# A helical minibinder against UPF0251 protein FCL40_10695

The target, a gammaproteobacterial protein or possibly one domain of it: MPRPKLTRKVRCRAPFSLYKPNGVPGKDLIKLPLGADELEAMRLTDMEGMSQQQAAQEMGVSRQTLGNIVTSARRKVVSALVRGQALEMESSLPFDPEQEEQ

The starting binder: GAEAELIAEVRRVLRDAFKLQRREARATRGLSRRERRRRFRRALRAHAREVERTYPALSAALIERYESFFDFLFDQLLANQ

The predicted pose of the binder on its target:
């Protein structure tokens, strides 16, 4: 398997990180899949403060599609918090910010 | 219903938590990743105490879950900036 570079992608392992609530046994835990596009949409809008138009441009989707993705992501987060569910997140690759260095 | 109202309260809490995260990220620019995380955790914990007072219908377990989610989220998303 090729190695991931810091700005490129290689898959070496299972792609998802898991957020899970305390106090729920793993075997009884309902897991909601949070896609890489959903993670990236939340990162750009909710965490970086971009407008939905700017975030849509960054992701190469329409503004309406970005809005749908964000709405879906937020709904899953709310559900996980209210109902004690896990979020199974993809931790690698799909929107690697090629040139975002701090 | 009762669940719909709970969801609406949680949405407001999340919106405020994201605003808080953005302010802390801006205020801690240039600090080490560990220092930024420490500052973020402190601010998030203070916000959680305010949430407990403002929204008494939210359970302690829910508030703990929101704290742990943002802590986890910082590791997964913000640490790669």
């Amino acid at each position: 398997m090729p190695r991931p570079k810091l700005t490129r992608k290689v898959r070496c392992r299972a792609p998802f990180s898991l957020y899970k609530p305390n106090g729920v046994p793993g075997k009884d835990l309902i897991k909601l899949p949070l896609g890489a596009d959903e993670l990236e949409a939340m990162r750009l809008t909710d965490m970086e403060g971009m407008s939905q138009q700017q975030a849509a441009q960054e992701m190469g989707v329409s503004r309406q599609t970005l809005g749908n993705i964000v709405t879906s992501a937020r709904r899953k987060v709310v559900s996980a918090l209210v109902r004690g569910q896990a979020l199974e997140m993809e931790s690698s690759l799909p929107f690697d910010p090629e040139q975002e260095e701090q | 219903g009762a669940e719909a109202e709970l969801i609406a309260e949680v949405r407001r809490v999340l919106r405020d938590a994201f605003k808080l995260q953005r302010r802390e990220a801006r205020a801690t620019r240039g600090l080490s990743r560990r220092e930024r995380r420490r500052r973020f955790r402190r601010a998030l914990r203070a916000h959680a105490r305010e949430v407990e007072r403002t929204y008494p219908a939210l359970s302690a377990a829910l508030i703990e879950r929101y704290e742990s989610f943002f802590d986890f989220l910082f590791d997964q998303l913000l640490a790669n900036q």

The site combines target helices carrying M47, E48, V77, V78, L81 and V82, a loop carrying Y19, and strand residues L87 and M89. The binder covers it with helices 1 and 3, mostly through nonpolar side chains. All structures and binding effects here are computed predictions, not measurements.

Edits always name binder residues. Each mutant is built from and compared with the incumbent, the best design so far, initially the starting binder.

## The central face of helices 1 and 3

Q21->Y/L73->K sharply reduces predicted binding. Both original residues rest against target M47, and a charged lysine may suit that greasy surface poorly. The mutant has no reliable pose, so its new contacts are unknown.

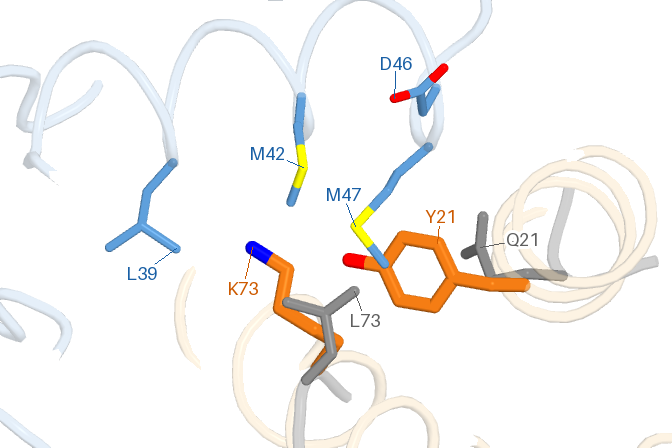
Q21->Y/L73->K overlaid near target D46 and M47, with old side chains gray, new ones orange and target residues blue. Dashes in these pictures mark polar contacts in a single prediction; the discussion ignores those that don't recur across predictions.

With L14->H/R65->P, predicted binding is greatly reduced and no dependable pose emerges. Binder L14 lies against target V77, V78 and L81, while R65 hydrogen-bonds to target Y19 and the backbone of L81 and V82. Proline lacks arginine's reach and probably distorts helix 3.

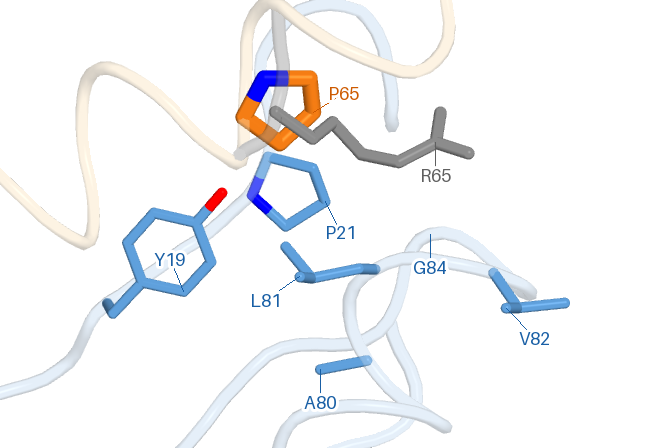
R65->P overlaid near target Y19, L81 and V82.

Y66->E/F72->Y also leaves predicted binding much reduced, with placement uncertain. Binder Y66 only grazes target L81, but F72 sits among target L18, Y19 and M89, where an added hydroxyl might lack a partner.

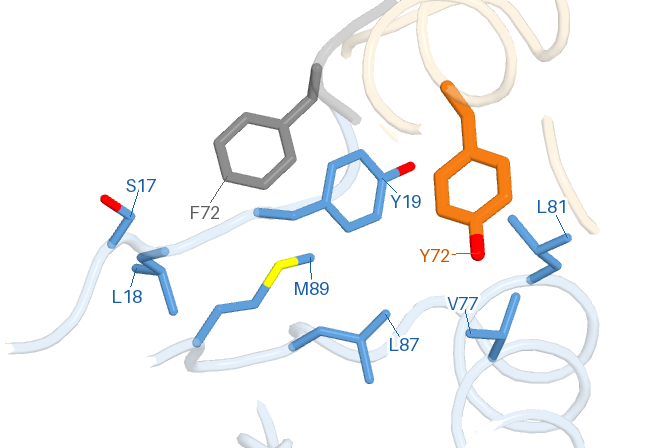
F72->Y overlaid near target L18, Y19 and M89.

For L14->Y/F18->R, the reduction in predicted binding is large. No pose is trustworthy, but tyrosine may crowd leucine's space beside target V77, V78 and L81. Arginine could pair with target D46, yet sacrifices the ring that covers target M47.

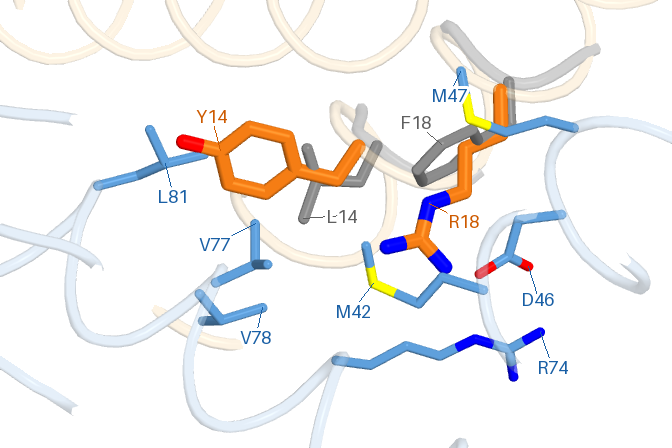
L14->Y/F18->R overlaid near target D46, M47, V77 and L81.

V10->Y/Y66->S strongly reduces predicted binding and leaves the complex unresolved. Binder V10 nestles among target V78, L81 and V82, plausibly too tight a space for tyrosine. Losing the Y66 ring could also disturb the binder's own packing.

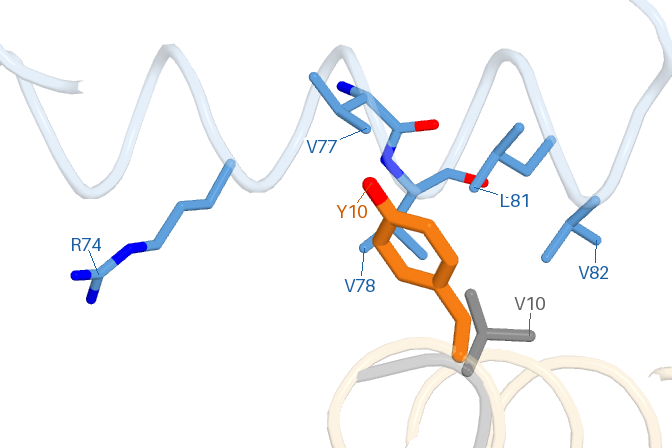
V10->Y overlaid near target V78, L81 and V82.

Under R65->L/F72->Y, predicted binding is again heavily reduced, without a credible pose. Leucine suits a helix but cannot reproduce arginine's hydrogen bonds to the backbone of target L81 and V82. With binder F72 changing too, that explanation remains an inference.

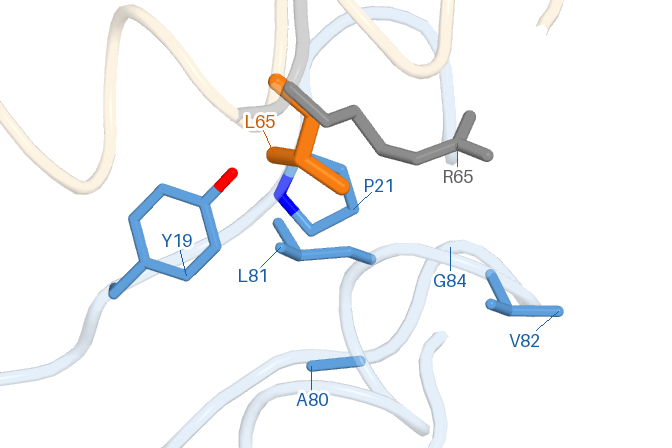
R65->L overlaid near target P21, L81 and V82.

L73->Y/L77->E reduces predicted binding by a wide margin, and no firm arrangement appears. Both leucines touch target M47, with L77 also reaching target L39 and R43. Tyrosine may fit badly, and glutamate may be repelled by nearby target E48.

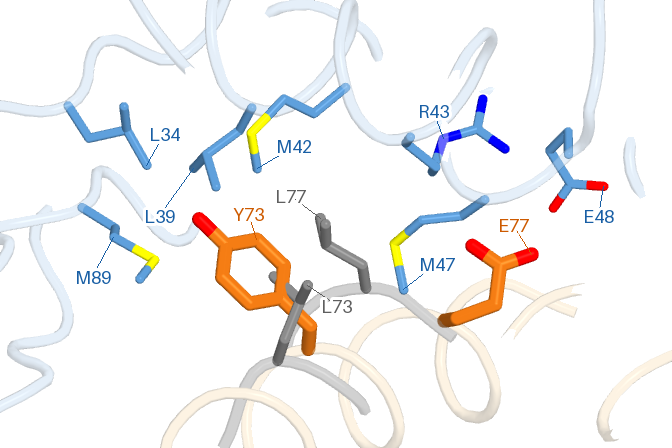
L73->Y/L77->E overlaid near target R43, M47 and E48.

F18->H/L73->D brings a steep reduction in predicted binding. The pose is uncertain, but both edits replace nonpolar cover on target M47 with polar groups, and burying aspartate there would probably be costly.

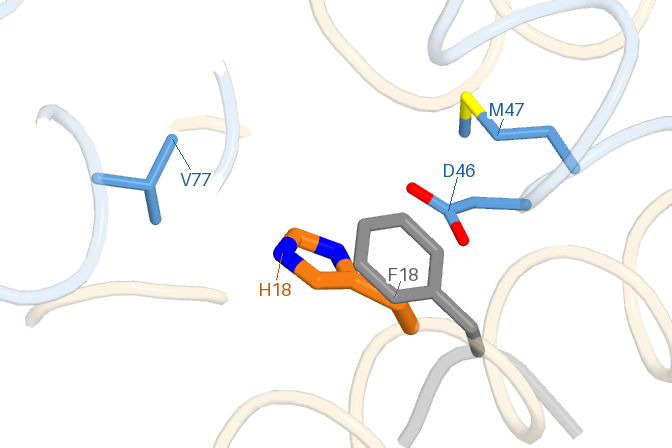
F18->H overlaid near target D46 and M47.

With E64->S/F72->I, predicted binding is severely reduced, and the binder has no settled position. Serine may be too short to keep glutamate's hydrogen bond to target N22. Isoleucine stays nonpolar but lacks the flat ring that meets target Y19 and M89.

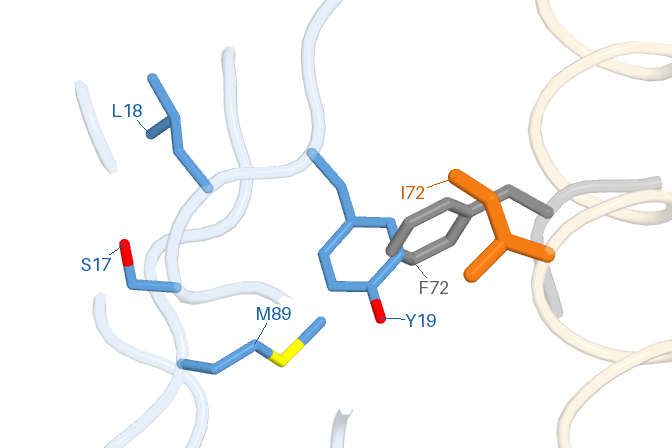
F72->I near target L18, Y19 and M89.

F69->Y/L73->G greatly reduces predicted binding, yielding no reliable complex. Binder F69 sits among target Y19, V77 and L87, where a hydroxyl may be unwelcome. Glycine removes the side chain touching target M47 and tends to loosen helices.

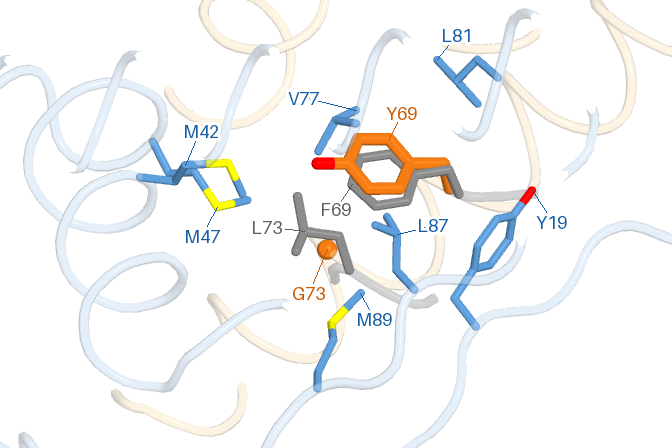
F69->Y/L73->G overlaid near target Y19, M47, V77 and L87.

## Helix 3, from target V82 to M89

R29->S/L62->M plainly reduces predicted binding. Neither residue at binder position 29 holds a steady target contact, and methionine touches target V82 as leucine does. Elsewhere, binder L6 loses target V82 and binder Q81 loses its hydrogen bond to target E48, suggesting a small shift in seating.

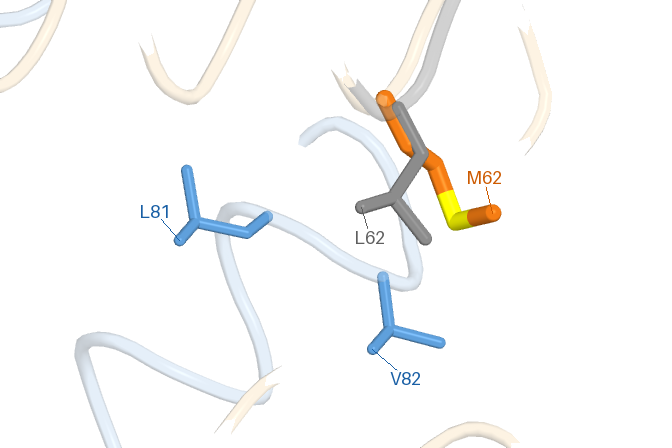
L62->M near target L81 and V82.

For F18->Y/F69->I, predicted binding is much reduced and the pose becomes doubtful. Tyrosine adds a hydroxyl near target D46 and M47, while isoleucine may underfill the space among target Y19, V77 and L87.

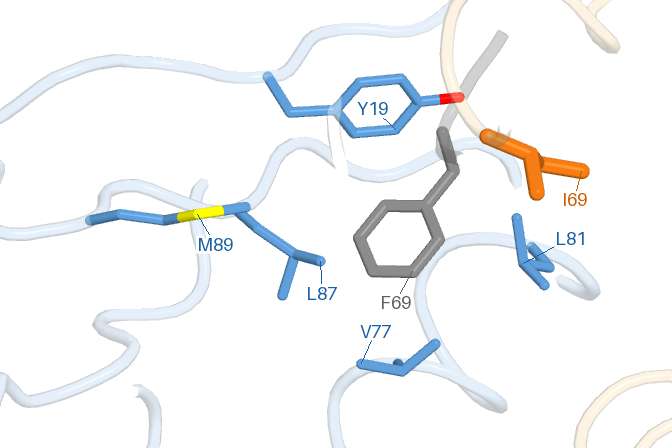
F69->I overlaid near target Y19, V77 and L87.

F69->Y/L77->A sharply reduces predicted binding, with no dependable placement. Alanine probably gives up leucine's reach to target L39, R43 and M47. The hydroxyl at binder position 69 is again suspect, though it is never tested alone.

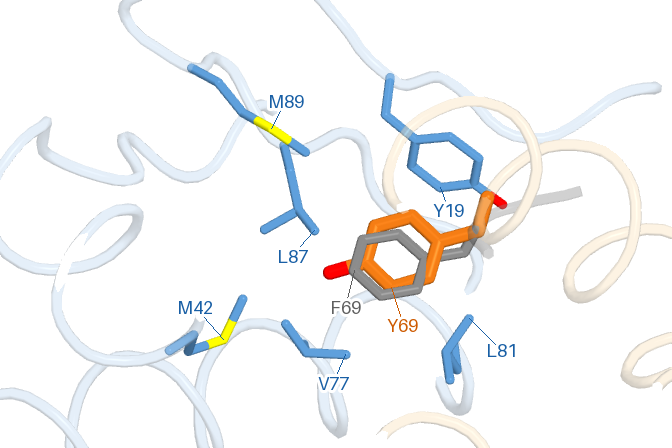
F69->Y overlaid near target Y19, V77 and L87.

F72->E/Q76->N produces a large reduction in predicted binding and an uncertain pose. Binder Q76 merely brushes target S17, so the likelier cause is swapping a ring for a charge against target L18, Y19 and M89.

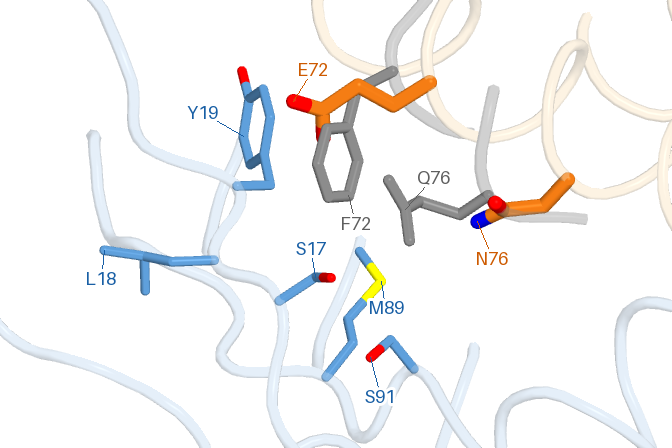
F72->E/Q76->N overlaid near target S17, Y19 and M89.

## The rims near target M47 and V82

Q76->I/L77->K greatly improves predicted binding, and this mutant becomes the incumbent. Isoleucine trades a faint contact with target S17 for faint ones with target M47 and M89. Lysine gives up target L39 and R43 but still lies along target M47, hydrogen-bonds to its backbone and forms a salt bridge with target E48.

Lysine seems well suited here, pairing a nonpolar stem with a positive tip, although neither edit is isolated. Meanwhile binder F18 gains target M42, and binder Q21 loosens its contact with target M47.

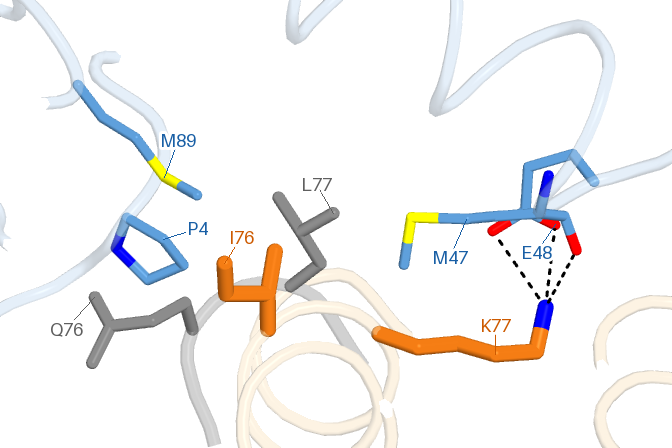
Q76->I/L77->K near target M47, E48 and M89, with the old binder laid onto the new pose.

With I7->M/N80->I added, predicted binding is strongly reduced and no reliable pose remains. Binder I7 rests on target V78, where flexible methionine might fit less snugly. Binder N80 has no steady contact in the incumbent, so the contacts do little to explain so large a loss.

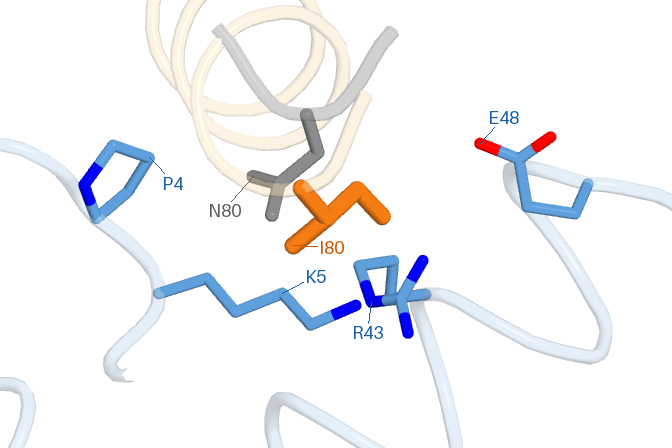
N80->I overlaid near target P4, R43 and E48.

Q21->M/D71->M clearly improves predicted binding, and both edits join the incumbent. Where glutamine only skims target M47, methionine now sits against it, plausibly a better nonpolar match. Binder position 71 has no steady target contact before or after, but an indirect contribution is possible.

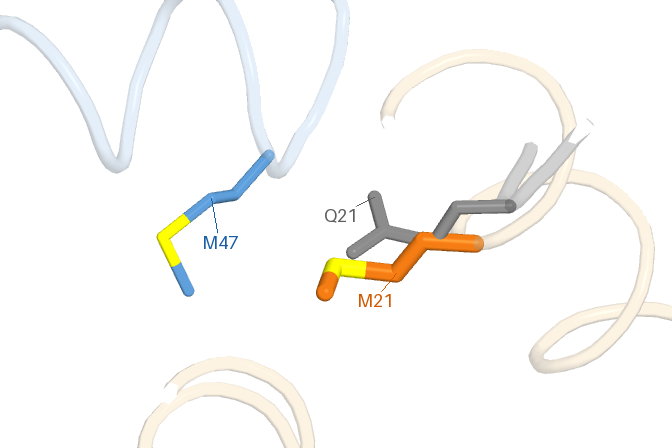
Q21->M beside target M47.

After I7->V/L62->I, predicted binding is essentially unchanged, and the incumbent stays. Valine keeps the contact with target V78 and isoleucine keeps target V82, while binder V10 picks up target L81. These conservative swaps appear tolerated together.

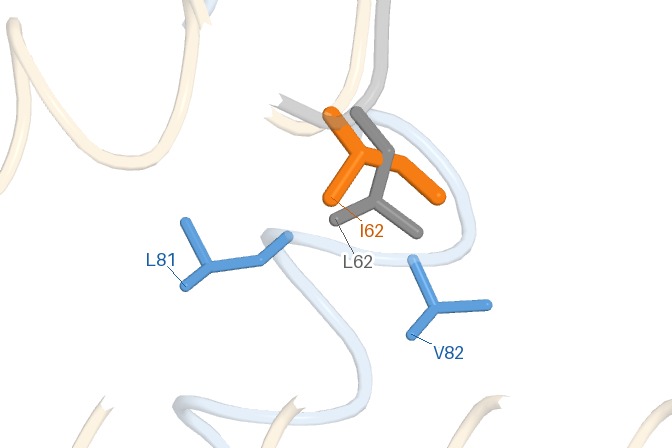
L62->I near target L81 and V82.

## What the site asks of a binder

The best design carries Q21->M/D71->M/Q76->I/L77->K. Its interface is confidently modelled, and its predicted binding is greatly improved over the start.

Its sequence: GAEAELIAEVRRVLRDAFKLMRREARATRGLSRRERRRRFRRALRAHAREVERTYPALSAALIERYESFFMFLFDIKLANQ

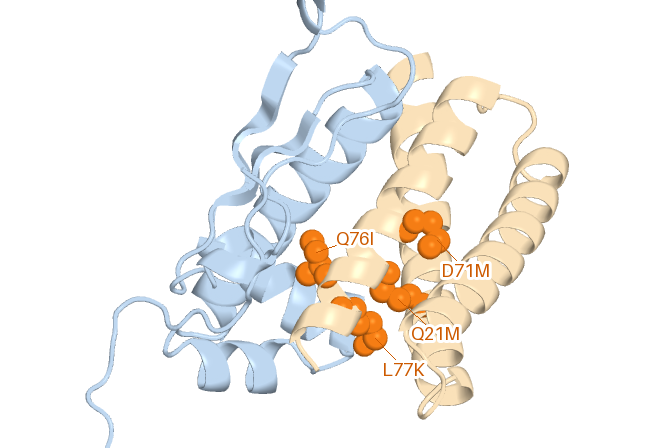
The whole final complex, target pale blue and binder pale orange, with side chains that differ from the start as orange spheres.

Because every mutant pairs edits, lessons about individual positions are inferences. The predictions favor aliphatic residues at binder positions 7, 10, 14 and 62 against target V77, V78, L81 and V82. They favor phenylalanine at 69 and 72 around target Y19, and arginine at 65 to hydrogen-bond with the target backbone.

Around target M47, they favor nonpolar cover from binder F18, M21, L73 and I76, with binder K77 reaching target E48. The best model also has polar links from binder E3, R22, E64, S68 and N80 to target R83, D46, N22, Y19 and R13, respectively.

The predictions argue against bulky rings at binder positions 10 and 14, hydroxyls or lost rings at 18, 69 and 72, charges at 72 and 73, proline or glycine within helix 3, and an acid facing target E48.